# Designing a nanobody against a HEAT repeat protein

The target is a HEAT repeat domain-containing protein from Eubacteriales: MIFGDKSKKIETYAKKGKSAKIIPLLTDRKKDVRMSAIKALGNIGDDHCVNNLLLLLGDPDPEIRRQTAASLGDIGKDVCKTHLQSRVKQETDEKVLDAMHDSIMRISAKVGYVK

The starting nanobody, numbered sequentially along its chain: EVQLLESGGGLVQAGDSLRLSCAASGRTFGTSYMGWFRQAPGKEREFVAAIRWKNGRTYYADSVKGRFTISRDNAKNTVYLQMNSLKPEDTAIYYCAALGERAVVSGSPDSDDTYWGQGTQVTVSS

Folding the sequences together gives this model.
Amino acid sequence: MIFGDKSKKIETYAKKGKSAKIIPLLTDRKKDVRMSAIKALGNIGDDHCVNNLLLLLGDPDPEIRRQTAASLGDIGKDVCKTHLQSRVKQETDEKVLDAMHDSIMRISAKVGYVK
Amino acid sequence: EVQLLESGGGLVQAGDSLRLSCAASGRTFGTSYMGWFRQAPGKEREFVAAIRWKNGRTYYADSVKGRFTISRDNAKNTVYLQMNSLKPEDTAIYYCAALGERAVVSGSPDSDDTYWGQGTQVTVSS
């Protein structure tokens, strides 16, 4: 089992939209695998991706939270924005806050609901 | 408080280019983003483009992406909107806005940390 081998499988699954194959890797013991899985789910963006990523906004590791916020922004759905808006009130890490604000703005700009 | 002054609007032909400017003055230190909104007659105000002060990242509505470019001159505390390949549907009053973090978090430019310019008319004829 080589680190790069799982990364290539994740990329392949993401291109095929196979979120069910990626989701179990969100709890892989290797952080690099978890980070790659989070990023890949942002490229698929189905309801299962969203639901699993929303749980990770509370992860104890700020780097995981930051990537999760970025991936929710990549998905671009209103539900992602709503949860980011709620979670930002609890977040204290500056890099995670930056990613949350960026993703909220990206989603808002795309959907055009700024009034 | 922040004061915003737009300039550069006018009447142009379809396909022309136009550059809007927005000079900011006053207490701009808490502003996270500056950007442009527009309102056509009988339509709701809609987002056009924004730039984030801290890192220069830009954001565009899908309707203008690839044709409009937002930029900032840090020394002049000014943002610009370069509008290329203008279409009649770009006709609107263009408003400069300074958005605080609460406006961004809420997804609404009507929050109490949002500041608006008076607007500049852009008219694109066929």
């Amino acid at each position: 089992m080589i680190f790069g081998d799982k990364s290539k499988k994740i990329e392949t699954y993401a291109k095929k939209g196979k979120s069910a194959k990626i989701i179990p890797l969100l709890t892989d013991r290797k952080k690099d695998v978890r980070m790659s899985a989070i990023k890949a789910l942002g490229n698929i963006g189905d309801d299962h991706c969203v639901n699993n990523l929303l749980l990770l906004l509370g992860d104890p590791d700020p780097e995981i939270r930051r990537q999760t916020a970025a991936s929710l922004g990549d998905i671009g759905k209103d539900v992602c924005k709503t949860h980011l808006q709620s979670r930002v009130k609890q977040e204290t890490d500056e890099k995670v806050l930056d990613a949350m604000h960026d993703s909220i703005m990206r989603i808002s700009a795309k959907v055009g609901y700024v009034k | 408080e922040v004061q915003l002054l737009e300039s550069g609007g006018g009447l142009v032909q379809a396909g022309d280019s136009l550059r809007l400017s927005c000079a900011a003055s006053g207490r701009t230190f808490g502003t996270s983003y500056m950007g442009w909104f527009r309102q056509a007659p009988g339509k709701e105000r809609e987002f056009v483009a924004a730039i984030r002060w801290k890192n220069g990242r830009t954001y565009y509505a899908d309707s203008v992406k690839g044709r409009f470019t937002i930029s900032r001159d840090n020394a002049k505390n000014t943002v610009y909107l370069q509008m290329n390949s203008l279409k009649p549907e770009d006709t609107a009053i263009y408003y400069c806005a300074a958005l605080g973090e609460r406006a961004v978090v809420s997804g609404s430019p009507d929050s109490d940390d949002t500041y608006w310019g008076q607007g500049t008319q852009v008219t694109v004829s066929s």

All structures and outcomes here are model predictions, untested by experiment.

## CDR1 and CDR2

What does Y33H/K54G do to the starting nanobody, the first template? The calculation rates it about the same, so the template stays. In CDR1, H33 packs against target M105 as the tyrosine did. In CDR2, G54 gives up the lysine's salt bridge to target D98, which suggests that this bridge is dispensable in this mutant.

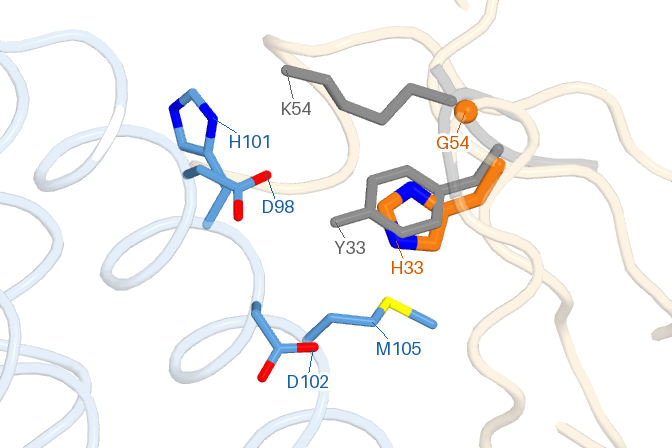
Y33H/K54G beside target D98, H101, D102 and M105, with old side chains gray, new ones orange and target residues blue. In every panel, a dashed line is a polar contact in that particular model; the text goes by what most predictions agree on, which may be fewer bonds.

How does S32L/R52N compare? It is expected to be a stronger binder and becomes the template. Serine 32 had no steady contact, whereas leucine offers a nonpolar surface to target H101, which binder V104 now also meets. N52 trades a salt bridge with target D98 for a hydrogen bond to target D102, and binder Y33 gains one to D102's backbone. Either mutation could account for the gain.

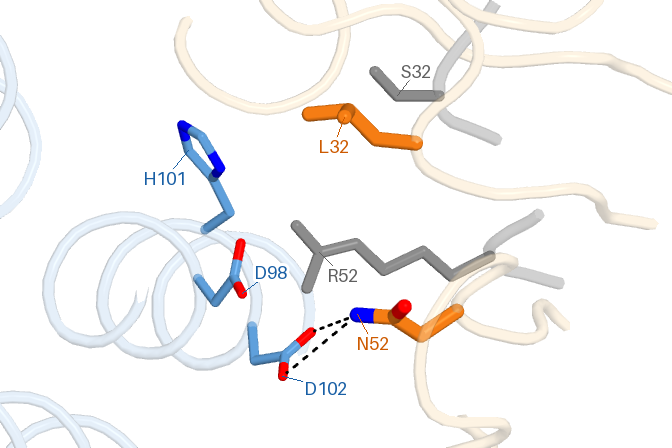
S32L/R52N with target D98, H101 and D102.

## CDR3 and the neighboring loops

What happens with R57L/G107D? The calculation shows no preference, and the template is kept. L57, in CDR2, removes a positive charge near target R106 but hardly reaches target D102. D107, in CDR3, adds a salt bridge to target K81 and a hydrogen bond to target Q85. These gains may be offset elsewhere: binder V104 shifts from target H101 toward I104 and Q85, and binder P109 loses target Y113.

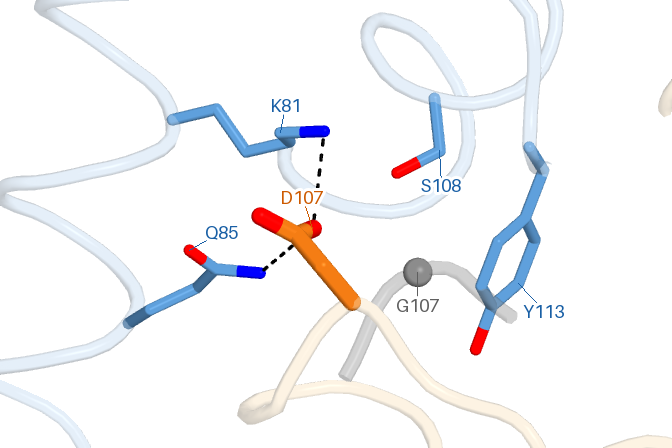
G107D with target K81, Q85, S108 and Y113.

How does Y33H/G107Y fare? This mutant is disfavored by the calculation. Y107 packs against target M105, S108 and Y113, but H33 lacks the tyrosine's hydrogen bonds to target H101 and D102. Binder K54, V104 and V105 also lose their contacts with target D98, H101 and V88, respectively. Since Y33H was tolerated in an earlier combination, the bulky ring at 107 may be displacing its neighbors.

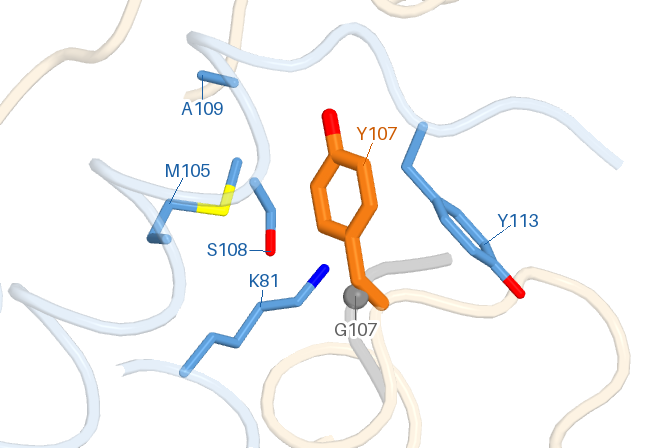
G107Y with target K81, M105, S108, A109 and Y113.

What is the effect of Y59F/V105W? A much weaker binder is expected, and the model cannot place it reliably. F59, in CDR2, lacks the hydroxyl that bonded to target D102. In CDR3, tryptophan may be too large for the spot where valine rested against target V88, although the two effects cannot be separated.

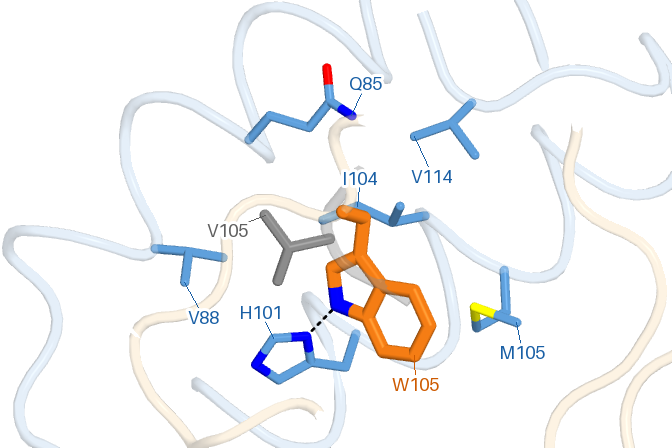
V105W with target Q85, V88, H101, I104, M105 and V114.

Where does K54N/L99I stand against the template? It is expected to bind more weakly. Neutral N54 loses the salt bridge to target D98. In CDR3, leucine 99 packed against target Y113, while isoleucine, which branches closer to the backbone, only grazes Y113 and M105. Given that K54G was tolerated in the first mutant, the looser packing may matter as much as the charge.

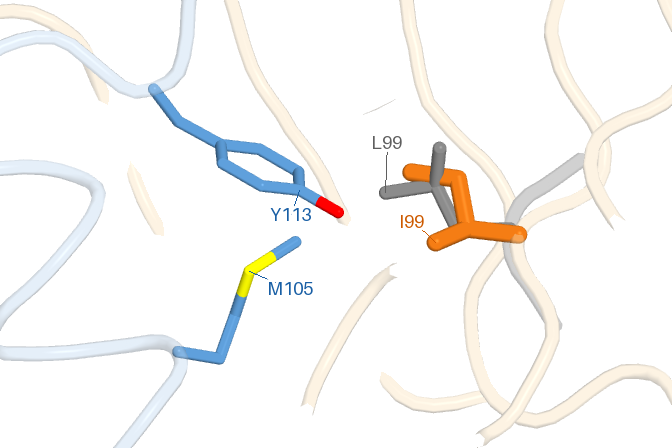
L99I with target M105 and Y113.

## The target helix from D98 to R106

How is L32V/N55H judged? The calculation disfavors it. The shorter V32 scarcely reaches target H101, against which leucine packed. H55, in CDR2, keeps the asparagine's hydrogen bond to target D102 and adds packing on target D98. The visible loss is therefore at 32, though the histidine could also carry a cost.

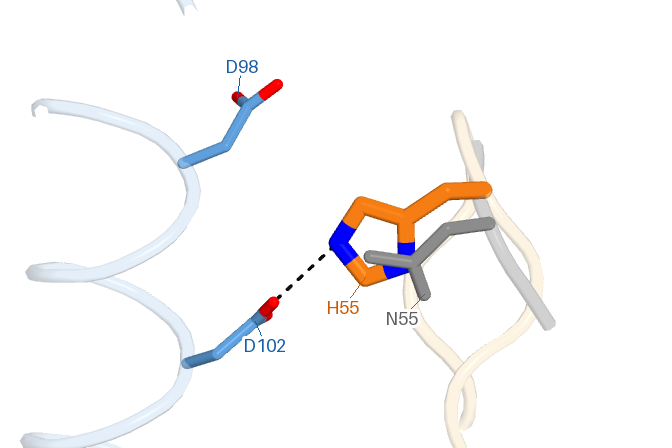
N55H with target D98 and D102.

What does Y33E do on its own? It is favored by the calculation and is carried forward. Glutamate gives up the tyrosine's hydrogen bonds to target H101 and D102 but still packs on M105. It now hydrogen-bonds to target Y113, while the backbone of binder A103 stops doing so, and binder N52 gains packing on M105. A carboxylate is a good acceptor for a tyrosine hydroxyl, which plausibly explains the gain.

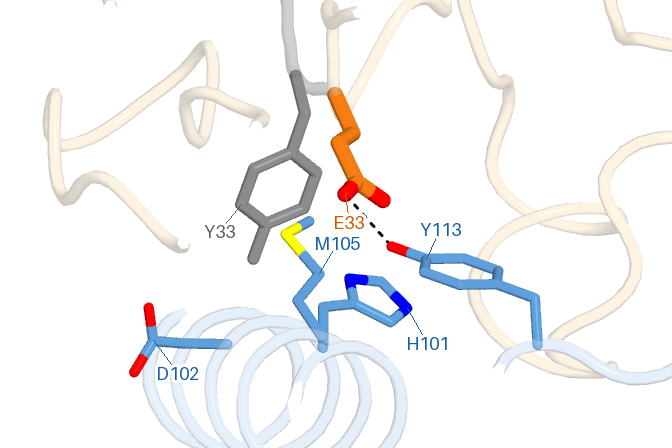
Y33E with target H101, D102, M105 and Y113.

## The target's C-terminal loop and adjoining helices

What becomes of N55S/S106R/S108T? It is strongly disfavored, and no dependable complex emerges. In the template, N55 only brushes target D102, the backbone of S106 bonds to target Q85, and binder S108 packs on target V114 and bonds to its backbone. A long arginine and a branched threonine may disturb this stretch of CDR3, but no single cause can be assigned.

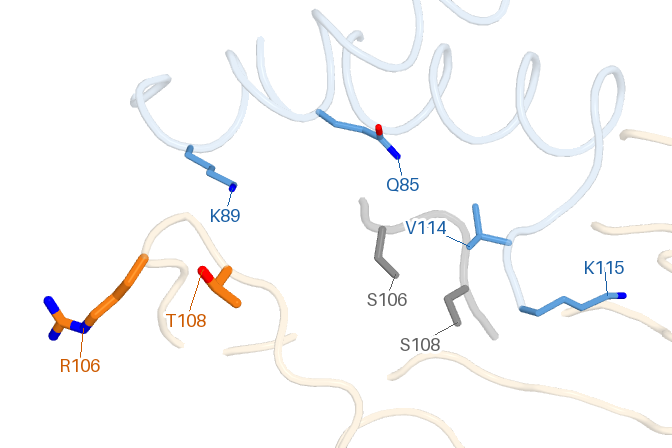
S106R/S108T, laid onto the template's pose, with target Q85, K89, V114 and K115.

What about Y59M/L99F? This mutant is expected to be a stronger binder and takes over as the template. M59 loses the hydrogen bond to target D102, keeps packing on M105 and R106, and extends to A109. A flexible, nonpolar side chain may suit this helical surface. F99 makes only slight contact with target Y113, as leucine did in the preceding template, so the contacts point toward 59 without isolating it.

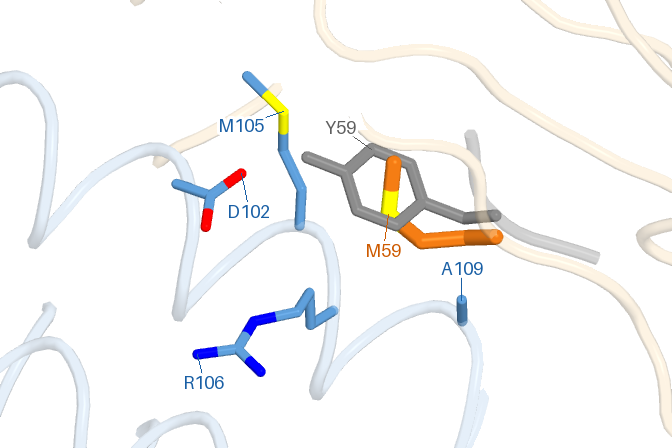
Y59M with target D102, M105, R106 and A109.

How does the calculation treat N55Y/S106G? It disfavors the pair heavily and finds no reliable binding position. The template's N55 hydrogen-bonds to target D102, and a much larger tyrosine may not fit there. Glycine could in principle keep the backbone bond from 106 to target Q85, but its flexibility may loosen CDR3.

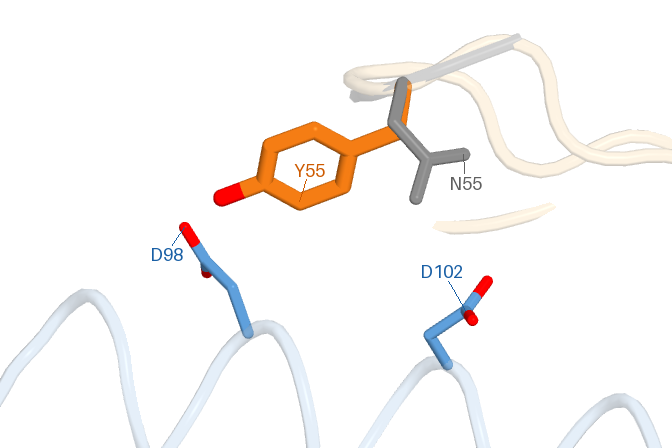
N55Y, laid onto the template's pose, with target D98 and D102.

What follows from M59R alone? The mutant is expected to be a far weaker binder. Arginine packs on target A109 and Y113 but abandons M105 and R106, perhaps because its positive charge is unwelcome beside R106. The losses spread: framework F47 leaves target Y113, binder V105 leaves target V88, and binder G107 loses its backbone bond to target V114.

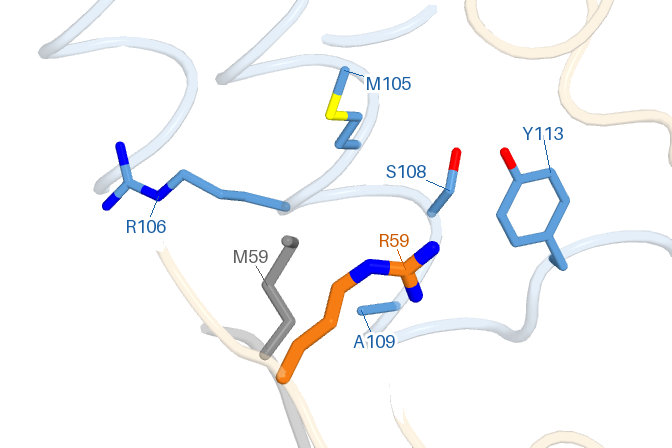
M59R with target M105, R106, S108, A109 and Y113.

How does M59A/F99I/G107N turn out? The calculation strongly disfavors it and leaves its placement uncertain. Alanine is probably too short to cover target M105, R106 and A109. Isoleucine at 99 appeared in an earlier disfavored mutant, and asparagine may strain the backbone where G107 bonds to target V114. Any of the three could contribute.

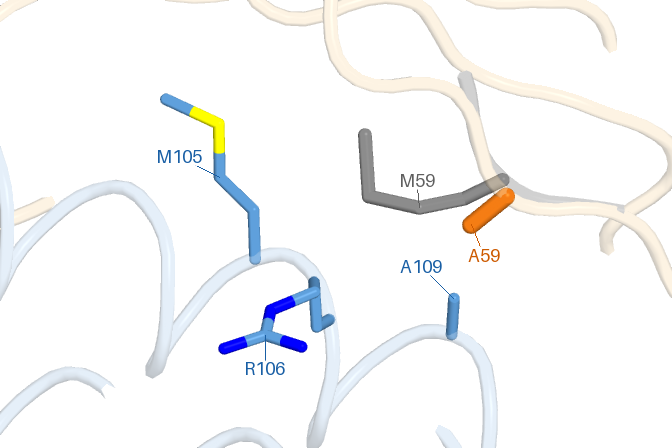
M59A, laid onto the template's pose, with target M105, R106 and A109.

What does the CDR3 mutant S106T/S108Y/P109L do? Much weaker binding is expected. T106 loses the backbone bond to target Q85, and binder V105 comes off target V88. Yet Y108 packs on target V114, and L109 both packs on target Y113 and forms a backbone bond with V114. The gains at one end of this segment apparently cannot repay the losses at the other.

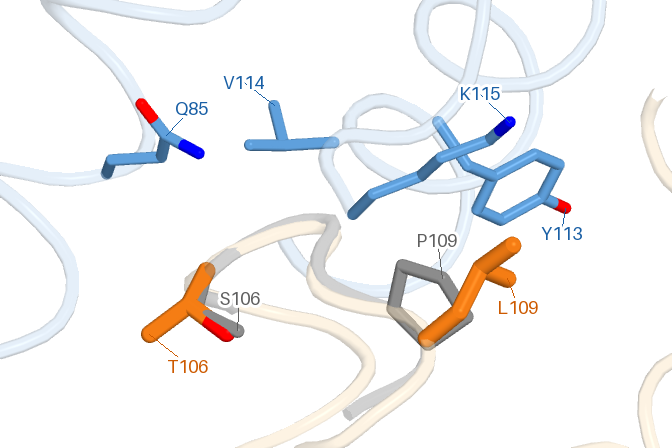
S106T and P109L with target Q85, Y113, V114 and K115.

## The acidic patch and the loops around it

What is the result of K54H alone? It is disfavored by a wide margin, with no trustworthy placement on the target. Histidine is shorter than lysine and mostly neutral, so it is a poor salt-bridge partner for target D98. Because glycine was tolerated here in an earlier mutant, the lost bridge may not be the whole explanation; the ring's shape or the changed template could matter too.

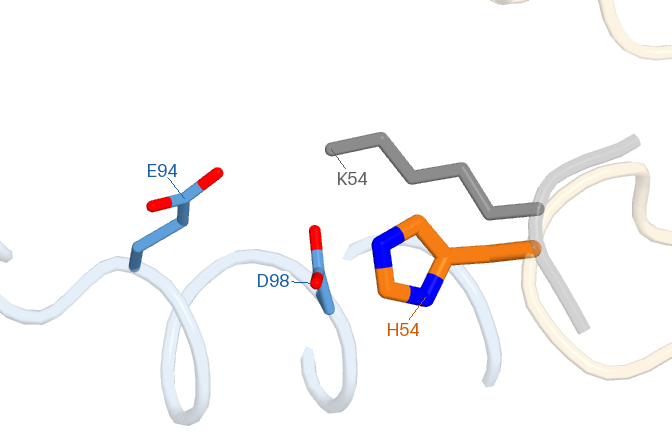
K54H, laid onto the template's pose, with target E94 and D98.

How does F29S/R102E/P109L compare? The calculation favors it, making it the new template. Binder positions 29, in CDR1, and 102, in CDR3, have no steady target contact before or after. L109 again packs on target Y113 and bonds to the backbone of V114, and binder F99 now packs on Y113 too. Unlike proline, leucine has a backbone NH to donate. It is the likeliest contributor, here with S106 and S108 intact, though the other mutations may act indirectly.

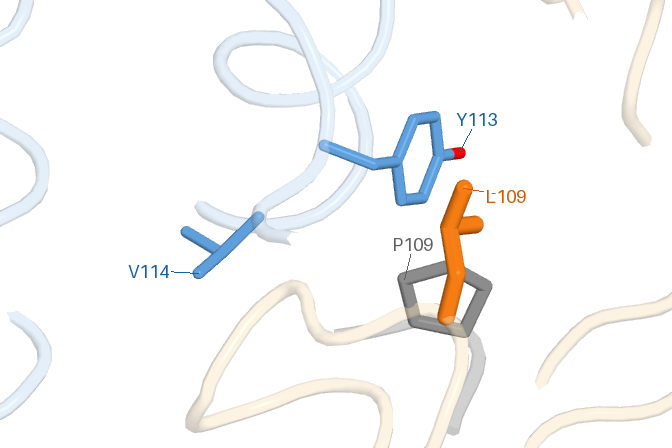
P109L with target Y113 and V114.

What happens with R57K/G107K/D110T? A far weaker binder is expected, and the model settles on no convincing complex. Lysine at 57 keeps the charge but may not reproduce arginine's packing and salt bridge with target D102. K107 puts a long, positive side chain where glycine bonds to target V114, not far from target K81. T110 removes a negative charge that lay near target K115. Their shares are unknown.

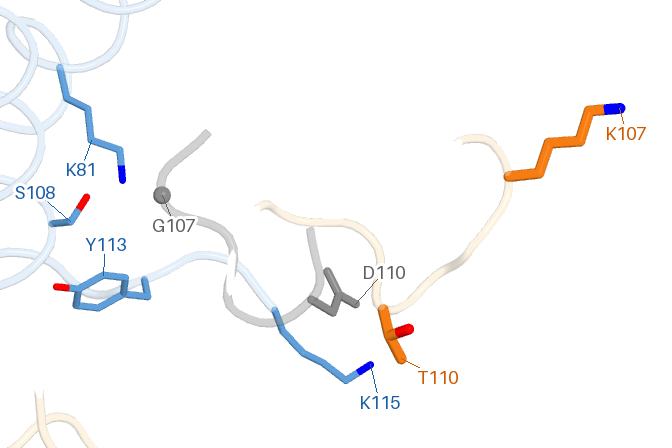
G107K and D110T, laid onto the template's pose, with target K81, S108, Y113 and K115.

How does L32Y/E33Y/D110N fare? It is sharply disfavored by the calculation. Y32 still packs on target H101, and N110 stays at the fringe of target K115. Y33 bonds to target D102 but forfeits glutamate's bond to Y113. In CDR2, N52 loses its packing on target M105, while N55 and R57 lose a hydrogen bond and packing with D102. The two rings may crowd this region, consistent with the earlier preference for E33.

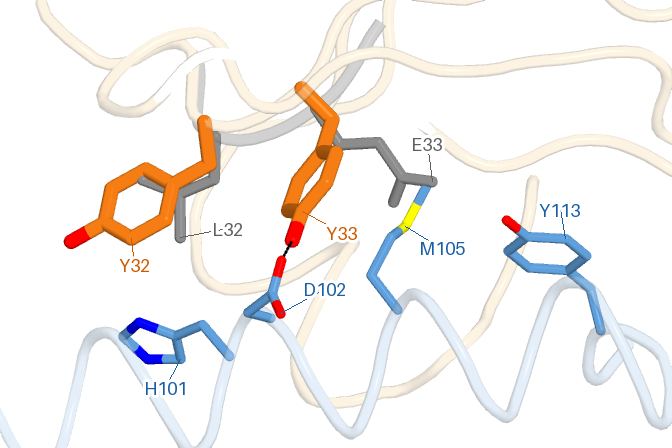
L32Y/E33Y with target H101, D102, M105 and Y113.

## What the target wants

The best design carries F29S/S32L/Y33E/R52N/Y59M/L99F/R102E/P109L. It has a confidently modelled interface and is expected to bind far more strongly than the starting nanobody: EVQLLESGGGLVQAGDSLRLSCAASGRTSGTLEMGWFRQAPGKEREFVAAINWKNGRTMYADSVKGRFTISRDNAKNTVYLQMNSLKPEDTAIYYCAAFGEEAVVSGSLDSDDTYWGQGTQVTVSS

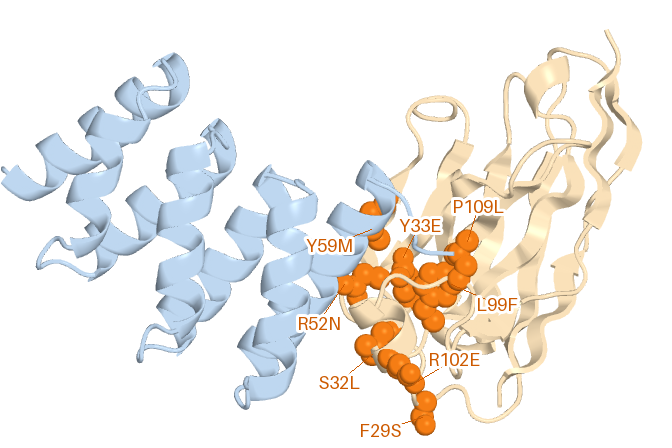
The whole final complex, with the target pale blue, the binder pale orange and side chains that differ from the start as orange spheres.

Along the target helix, the predictions favor nonpolar packing from binder L32 and V104 on H101, and from the flexible M59 across M105, R106 and A109. The acidic residues take polar partners: binder K54 for D98, and N52, N55 and R57 for D102.

At the target's C-terminal loop, they favor surrounding Y113 with a hydrogen-bond acceptor, binder E33, and the hydrophobic F37, F47, F99 and L109. CDR3 supplies backbone bonds, from V105 and S106 to target Q85 and from G107 and L109 to target V114, while V105 rests on target V88.

The predictions argue most clearly against arginine at binder position 59 and histidine at 54, each tried alone. Combined mutants also suggest avoiding bulky side chains from 105 to 108, replacements for S106, and shorter side chains at 32. Throughout, an added contact appears to be of little use when it costs the neighboring residues theirs.